# Redesigning a minibinder for a NUDIX domain-containing protein

The target was a NUDIX domain-containing protein from the Bacteroidota/Chlorobiota group.

Target sequence: MKKLIDAYIYRESSNEIEFLILQRAKDRIYADQWRMVGGKVKQNEEYAHAALREIEEEVQLRPSFFWVVPSINTFFEDKTNQILHIPAFAAKAPGTFSPILDDEHKRYKWIHISEVSDYIFWPEQQRLMVLIANIVEKKQIVSEWIIKY

Starting binder: DNYSEEEALFIISNLKALIAWNEELLKTASGEQRAKIEGILAIARSWLAYAEEELAEVRRRNQ

In silico complex, binder last:
Amino acid sequence: MKKLIDAYIYRESSNEIEFLILQRAKDRIYADQWRMVGGKVKQNEEYAHAALREIEEEVQLRPSFFWVVPSINTFFEDKTNQILHIPAFAAKAPGTFSPILDDEHKRYKWIHISEVSDYIFWPEQQRLMVLIANIVEKKQIVSEWIIKY
Amino acid sequence: DNYSEEEALFIISNLKALIAWNEELLKTASGEQRAKIEGILAIARSWLAYAEEELAEVRRRNQ
Repeated sequence: MKKLIDAYIYRESSNEIEFLILQRAKDRIYADQWRMVGGKVKQNEEYAHAALREIEEEVQLRPSFFWVVPSINTFFEDKTNQILHIPAFAAKAPGTFSPILDDEHKRYKWIHISEVSDYIFWPEQQRLMVLIANIVEKKQIVSEWIIKY
Repeated sequence: DNYSEEEALFIISNLKALIAWNEELLKTASGEQRAKIEGILAIARSWLAYAEEELAEVRRRNQ
């Protein structure tokens, strides 16, 4: 079974946090889906490295701040009798950042947490975005979660 | 590139769960909430149809 990561790119303004979502190009499974950065972990690749690589490949961002979210998307897949774990990473974009998309995505949007259910259909991803927003807003990022790279 | 059978089955399973969940929500939804759920269902069903075609193609290649 493949190993996956999700990377939640956010920016901060005054009293608001916004998330970067990307729209998939057509002619694919999940055509036109709005999603966060994510992808497969390569053979012998660490999860954090995969997250940073996908961020660079998909939007050309070098995050100003990068940390592991203290919760992961976990589910049981009955057909393979396996528990899958998808680690979540949070990546802060600097204020001057403007995404440059790869060919897998046709446009991007910055959305406020109140808009998440309009674009993100998966309840666990919605939950993780709310969690990240709460941690950031309350300034509760623990030093052990911070990834130096 | 090409999806493996395992990848296609994974995607199909998740889409079926998403659809079933939204069909349940629809039973008590009204107004704008109902329209939103119907939009999600239309999109998810389209994704499911595509994923099922990919699975059939993968299985044909593996014969």

Every structure and outcome here came from computer prediction, and none was measured.

## 1. Y50R

The Y50R variant was predicted to hold the target more strongly than the starting design. On the binder's second helix, Y50 had rested against the target's R28 and I29. Arginine lay against I29 and A31 and hydrogen-bonded to the backbone of D27, R28 and I29. Its long reach and multiple hydrogen-bond donors probably suited this target loop. Y50R became the working design.

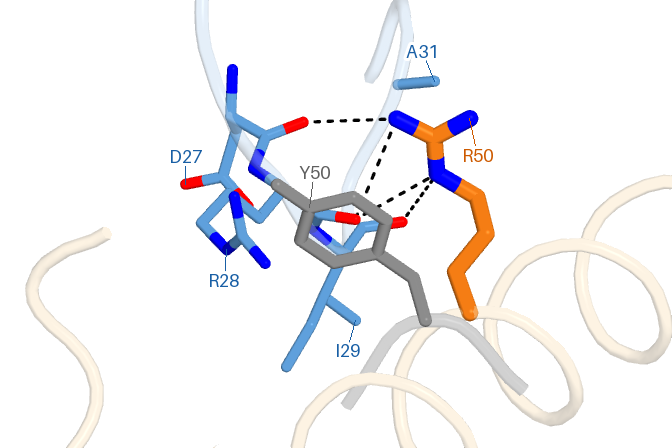
Y50R beside target residues D27, R28, I29 and A31, with the old side chain in gray, the new one in orange and the target's residues in blue. These views use one predicted model apiece and draw its polar contacts as dashes; the text goes by what most predictions agree on, which may be fewer bonds.

## 2. I43K

With I43K built in, the binder was an essentially unchanged partner in the model. I43, also on helix 2, touched the target's F121, and so did lysine, whose hydrocarbon stem can stand in for a nonpolar side chain. The working design kept isoleucine.

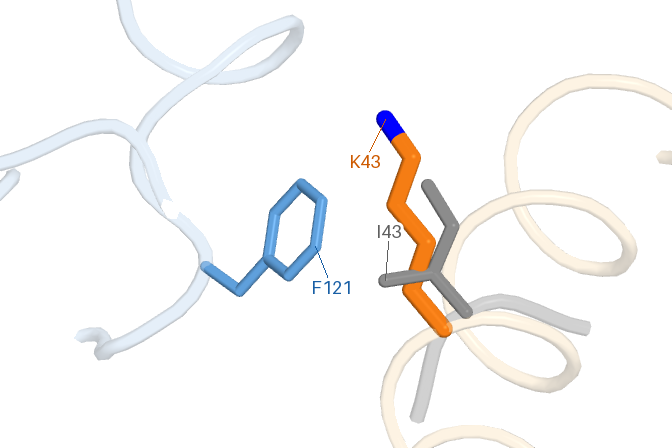
I43K next to the target's F121.

## 3. I11L

The predicted effect of I11L was a reduction in binding, and it was set aside. From helix 1, I11 met both I29 and Y30 of the target, whereas leucine met only Y30. The two side chains are equal in size but branch at different carbons, so shape seemed to matter here.

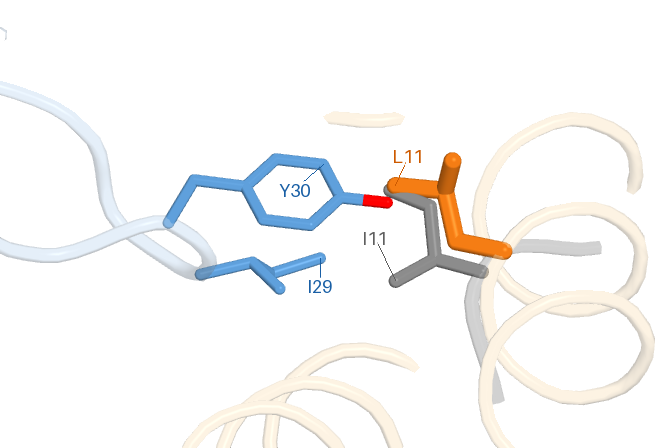
I11L with the target's I29 and Y30.

## 4. I11Y

Swapping in I11Y left a much weaker predicted binder, which the model could not place reliably on the target. The space that isoleucine filled against the target's I29 and Y30 may have been too small for an aromatic ring. Isoleucine stayed.

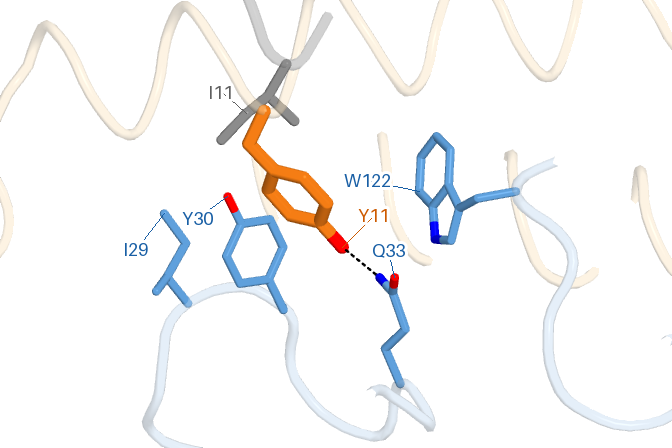
I11Y among target residues I29, Y30, Q33 and W122.

## 5. I11V

The I11V variant was expected to bind about as strongly as the working design. Valine preserved both contacts, with the target's I29 and Y30. Like isoleucine, and unlike leucine or tyrosine, it branches at the beta carbon, suggesting that this site preferred compact bulk near the binder's backbone. With no clear gain, it was not adopted.

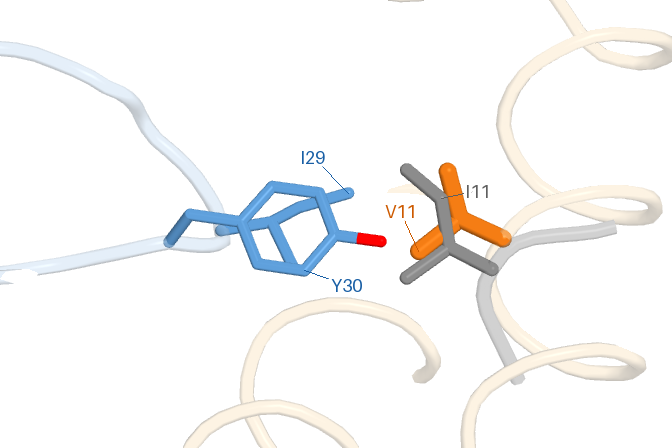
I11V alongside the target's I29 and Y30.

## 6. I43W

I43W made the binder a far looser partner in the prediction and was dropped. The contact with the target's F121 gave way to a complex with no dependable arrangement. Since isoleucine and lysine both fitted, tryptophan's rigid double ring was probably too bulky.

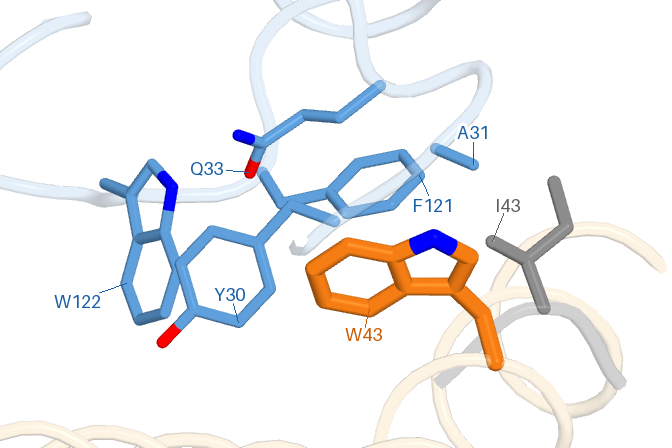
I43W with target residues Y30, A31, Q33, F121 and W122.

## 7. N14M

Judged against the working design, the computed effect of N14M was neutral. On helix 1, N14 touched the target's W122, and the longer methionine reached F75 as well. Meanwhile the binder's L18 lost touch with the target's F121, which may have offset the gain. The replacement was not kept.

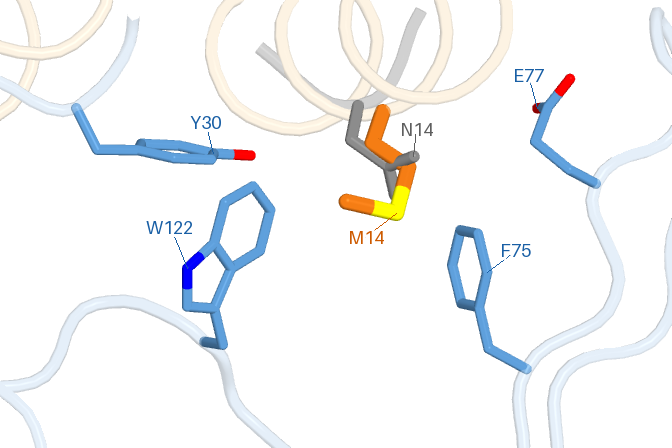
N14M near the target's Y30, F75, E77 and W122.

## 8. L9V+F10I+K36R

Introducing L9V+F10I+K36R left an about equally good predicted binder. On helix 1, L9 had no consistent contact, and valine only grazed the target's K79. Position 10 stayed against the target's E77 but traded M1 for T80. On helix 2, arginine retained K36's salt bridge to the target's D118 and its contact with S117, though not the hydrogen bond to that serine. These effects could have been small or mutually cancelling, and none of the replacements went forward.

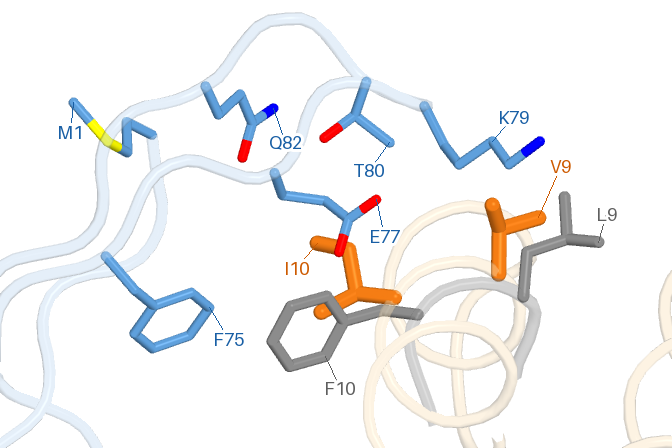
F10I and L9V with target residues M1, F75, E77, K79, T80 and Q82.

## 9. E7H+F10Y+A51M

For E7H+F10Y+A51M, modelled binding was far weaker than in the working design, with no trustworthy placement on the target. Previously E7 had formed a salt bridge with the target's K40, F10 had lain against M1 and E77, and A51 against I29. Losing the negative charge or crowding either packing site could have hurt, but the three effects could not be separated. The set was discarded.

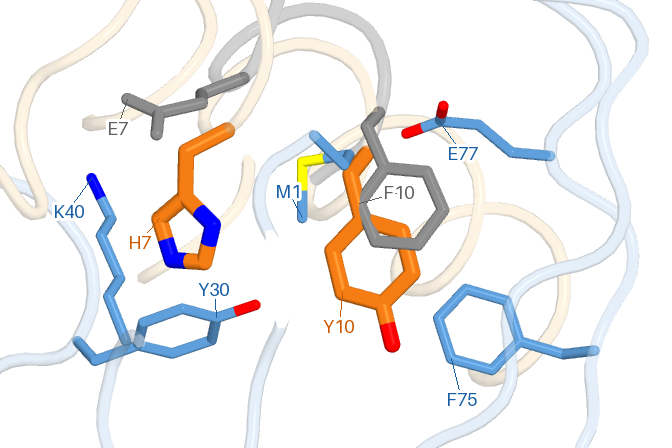
F10Y and E7H, laid onto the earlier design's pose, with the target's M1, Y30, K40, F75 and E77.

## 10. R50E

With R50E, the target was predicted to find the binder a looser partner. Glutamate still touched the target's I29 but lost A31 and all of arginine's backbone hydrogen bonds. A carboxylate cannot donate hydrogen bonds to backbone carbonyls, which likely outweighed any benefit of negative charge near the target's R28. Arginine remained.

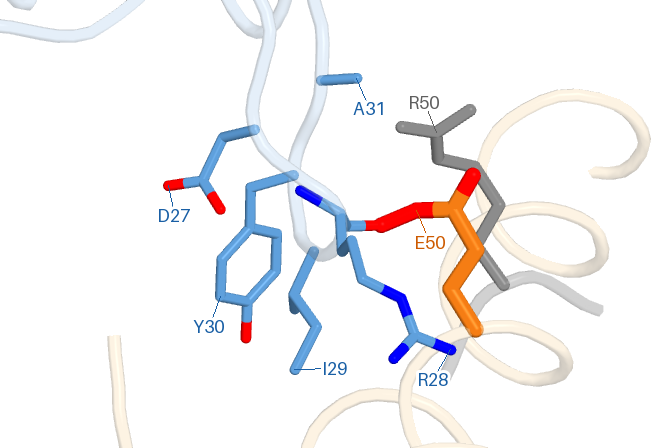
R50E beside the target loop of D27, R28, I29, Y30 and A31.

## 11. N14K+L18A+E54A

The computed effect of N14K+L18A+E54A was an improvement, and this candidate became the working design. K14 added the target's F75 to the existing W122 contact. One turn along helix 1, L18 had touched the target's F121 and W122, while alanine touched only F121. On helix 2, A54 kept the target's I29 but gave up E54's salt bridge with R28, a residue that the binder's E53 paired with in this candidate.

The contacts did not clearly explain the gain, and no single replacement could be credited. Reaching F75 had not been enough for N14M.

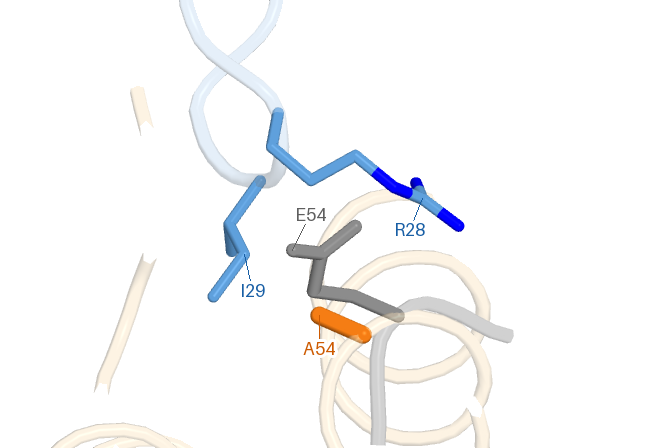
E54A with the target's R28 and I29.

## 12. E7I+I11M+E53D

Swapping in E7I+I11M+E53D left a far weaker binder in the model, whose position on the target became uncertain. E7I removed the charge that had paired with the target's K40. I11M put an unbranched chain where isoleucine had met I29 and Y30, and E53D shortened the side chain that had reached R28. Any of these might have contributed, and none was retained.

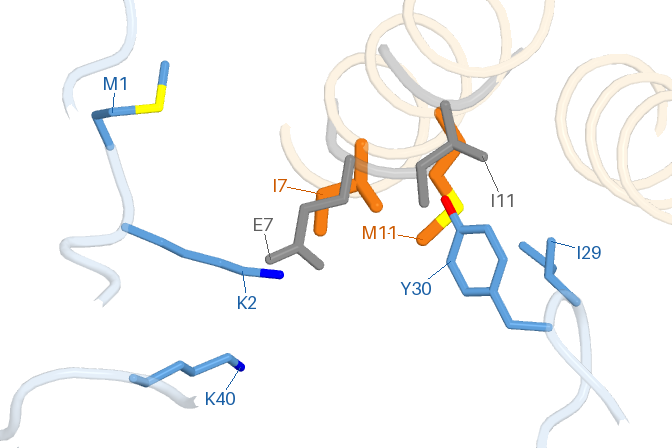
I11M and E7I among target residues M1, K2, I29, Y30 and K40.

## 13. R50V

In the R50V variant, predicted binding fell far below that of the working design. Valine touched the target's R28 and I29 and removed a positive charge from beside R28, but it lost A31 and could not reproduce the backbone hydrogen bonds. As with glutamate, those bonds looked more valuable than relief from charge repulsion, and R50 stayed.

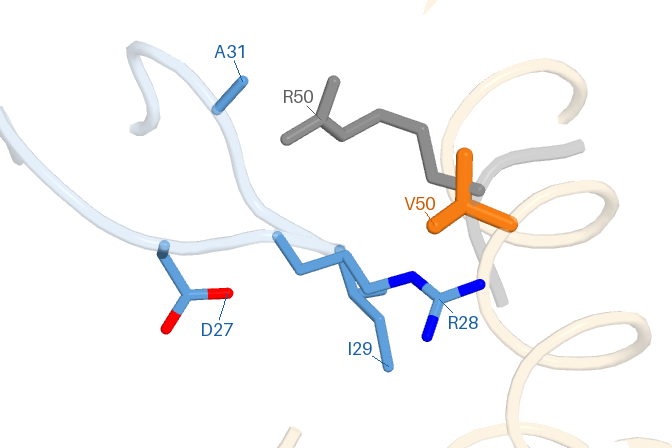
R50V next to the target's D27, R28, I29 and A31.

## 14. A54L

A54L was expected to make the binder a looser partner. Alanine touched the target's I29, and leucine added R28. Elsewhere, however, the binder's E6 lost its hydrogen bond to the backbone of the target's M1, and the binder's L15 lost contact with F121. The extra bulk may have nudged the helices out of position, so alanine was kept.

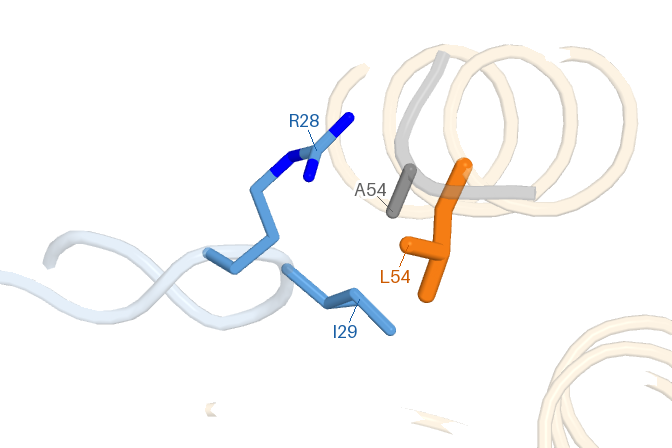
A54L alongside the target's R28 and I29.

## 15. L15I+A51P+E53D

The modelled effect of L15I+A51P+E53D was a large reduction in binding, and the binder shifted on the target. On helix 1, position 15 exchanged the target's F121 and W122 for Y30. P51 lost alanine's contact with the target's I29, and D53 lost glutamate's salt bridge with R28. Proline tends to disrupt helices, making it a plausible but unproven cause. The working design stood.

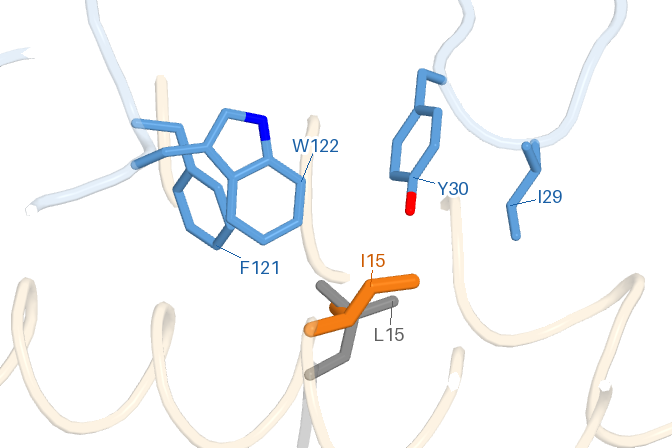
L15I with target residues I29, Y30, F121 and W122.

## 16. A8I

Swapping in A8I gave a stronger predicted binder, and the replacement was carried forward. On helix 1, A8 had made no lasting contact with the target, and isoleucine just brushed I29. The binder's I43 regained the target's F121 as its L15 lost it, and its A54 moved from I29 to R28. So faint a new contact hardly explained the gain, though a subtle repacking might have.

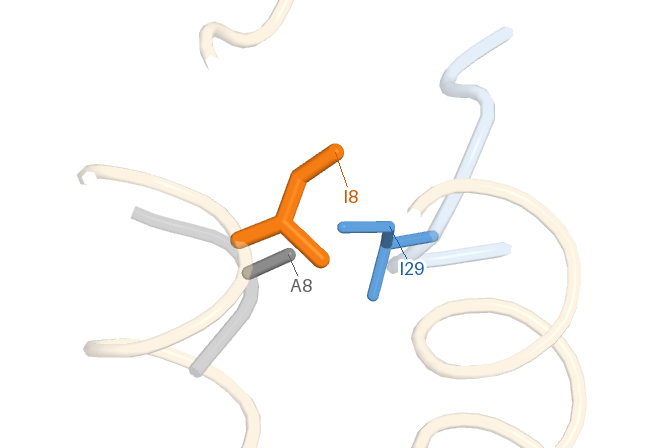
A8I near the target's I29.

## What this target wants from a binder

The best design overall carried A8I+N14K+L18A+Y50R+E54A. It was predicted to bind far better than the starting design, with a confidently modelled interface.

Final binder: DNYSEEEILFIISKLKAAIAWNEELLKTASGEQRAKIEGILAIARSWLARAEEALAEVRRRNQ

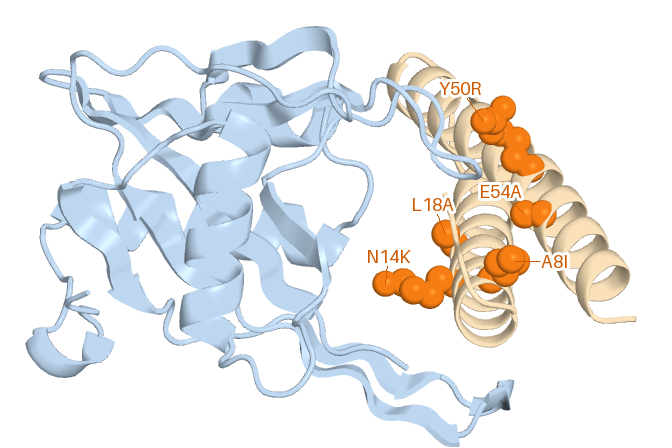
The final complex, with the target in pale blue, the binder in pale orange and side chains that differ from the start as orange spheres.

The predictions favored a close grip on the target's loop from D27 to A31. Arginine at binder position 50 hydrogen-bonded to its backbone, and a compact, beta-branched isoleucine or valine suited position 11. The binder's Y3, W47 and A51 also lay against this loop. Isoleucine was preferred to alanine at position 8, and alanine to leucine at 54.

The target's aromatic residues were covered mainly by nonpolar groups: F121 by the binder's A18, I40, I43, A44 and W47, W122 by L15 and the stem of K14, and F75 by F10 and K14. Acidic side chains completed the modelled interface, with the binder's E7 pairing with the target's K40, and E53 and E57 with R28, although none was tested alone.

The predictions argued against leucine or tyrosine at binder position 11, tryptophan at 43, and glutamate or valine at 50. Replacing E7, shortening E53 and placing proline at 51 also deserve caution, but these appeared only in combinations.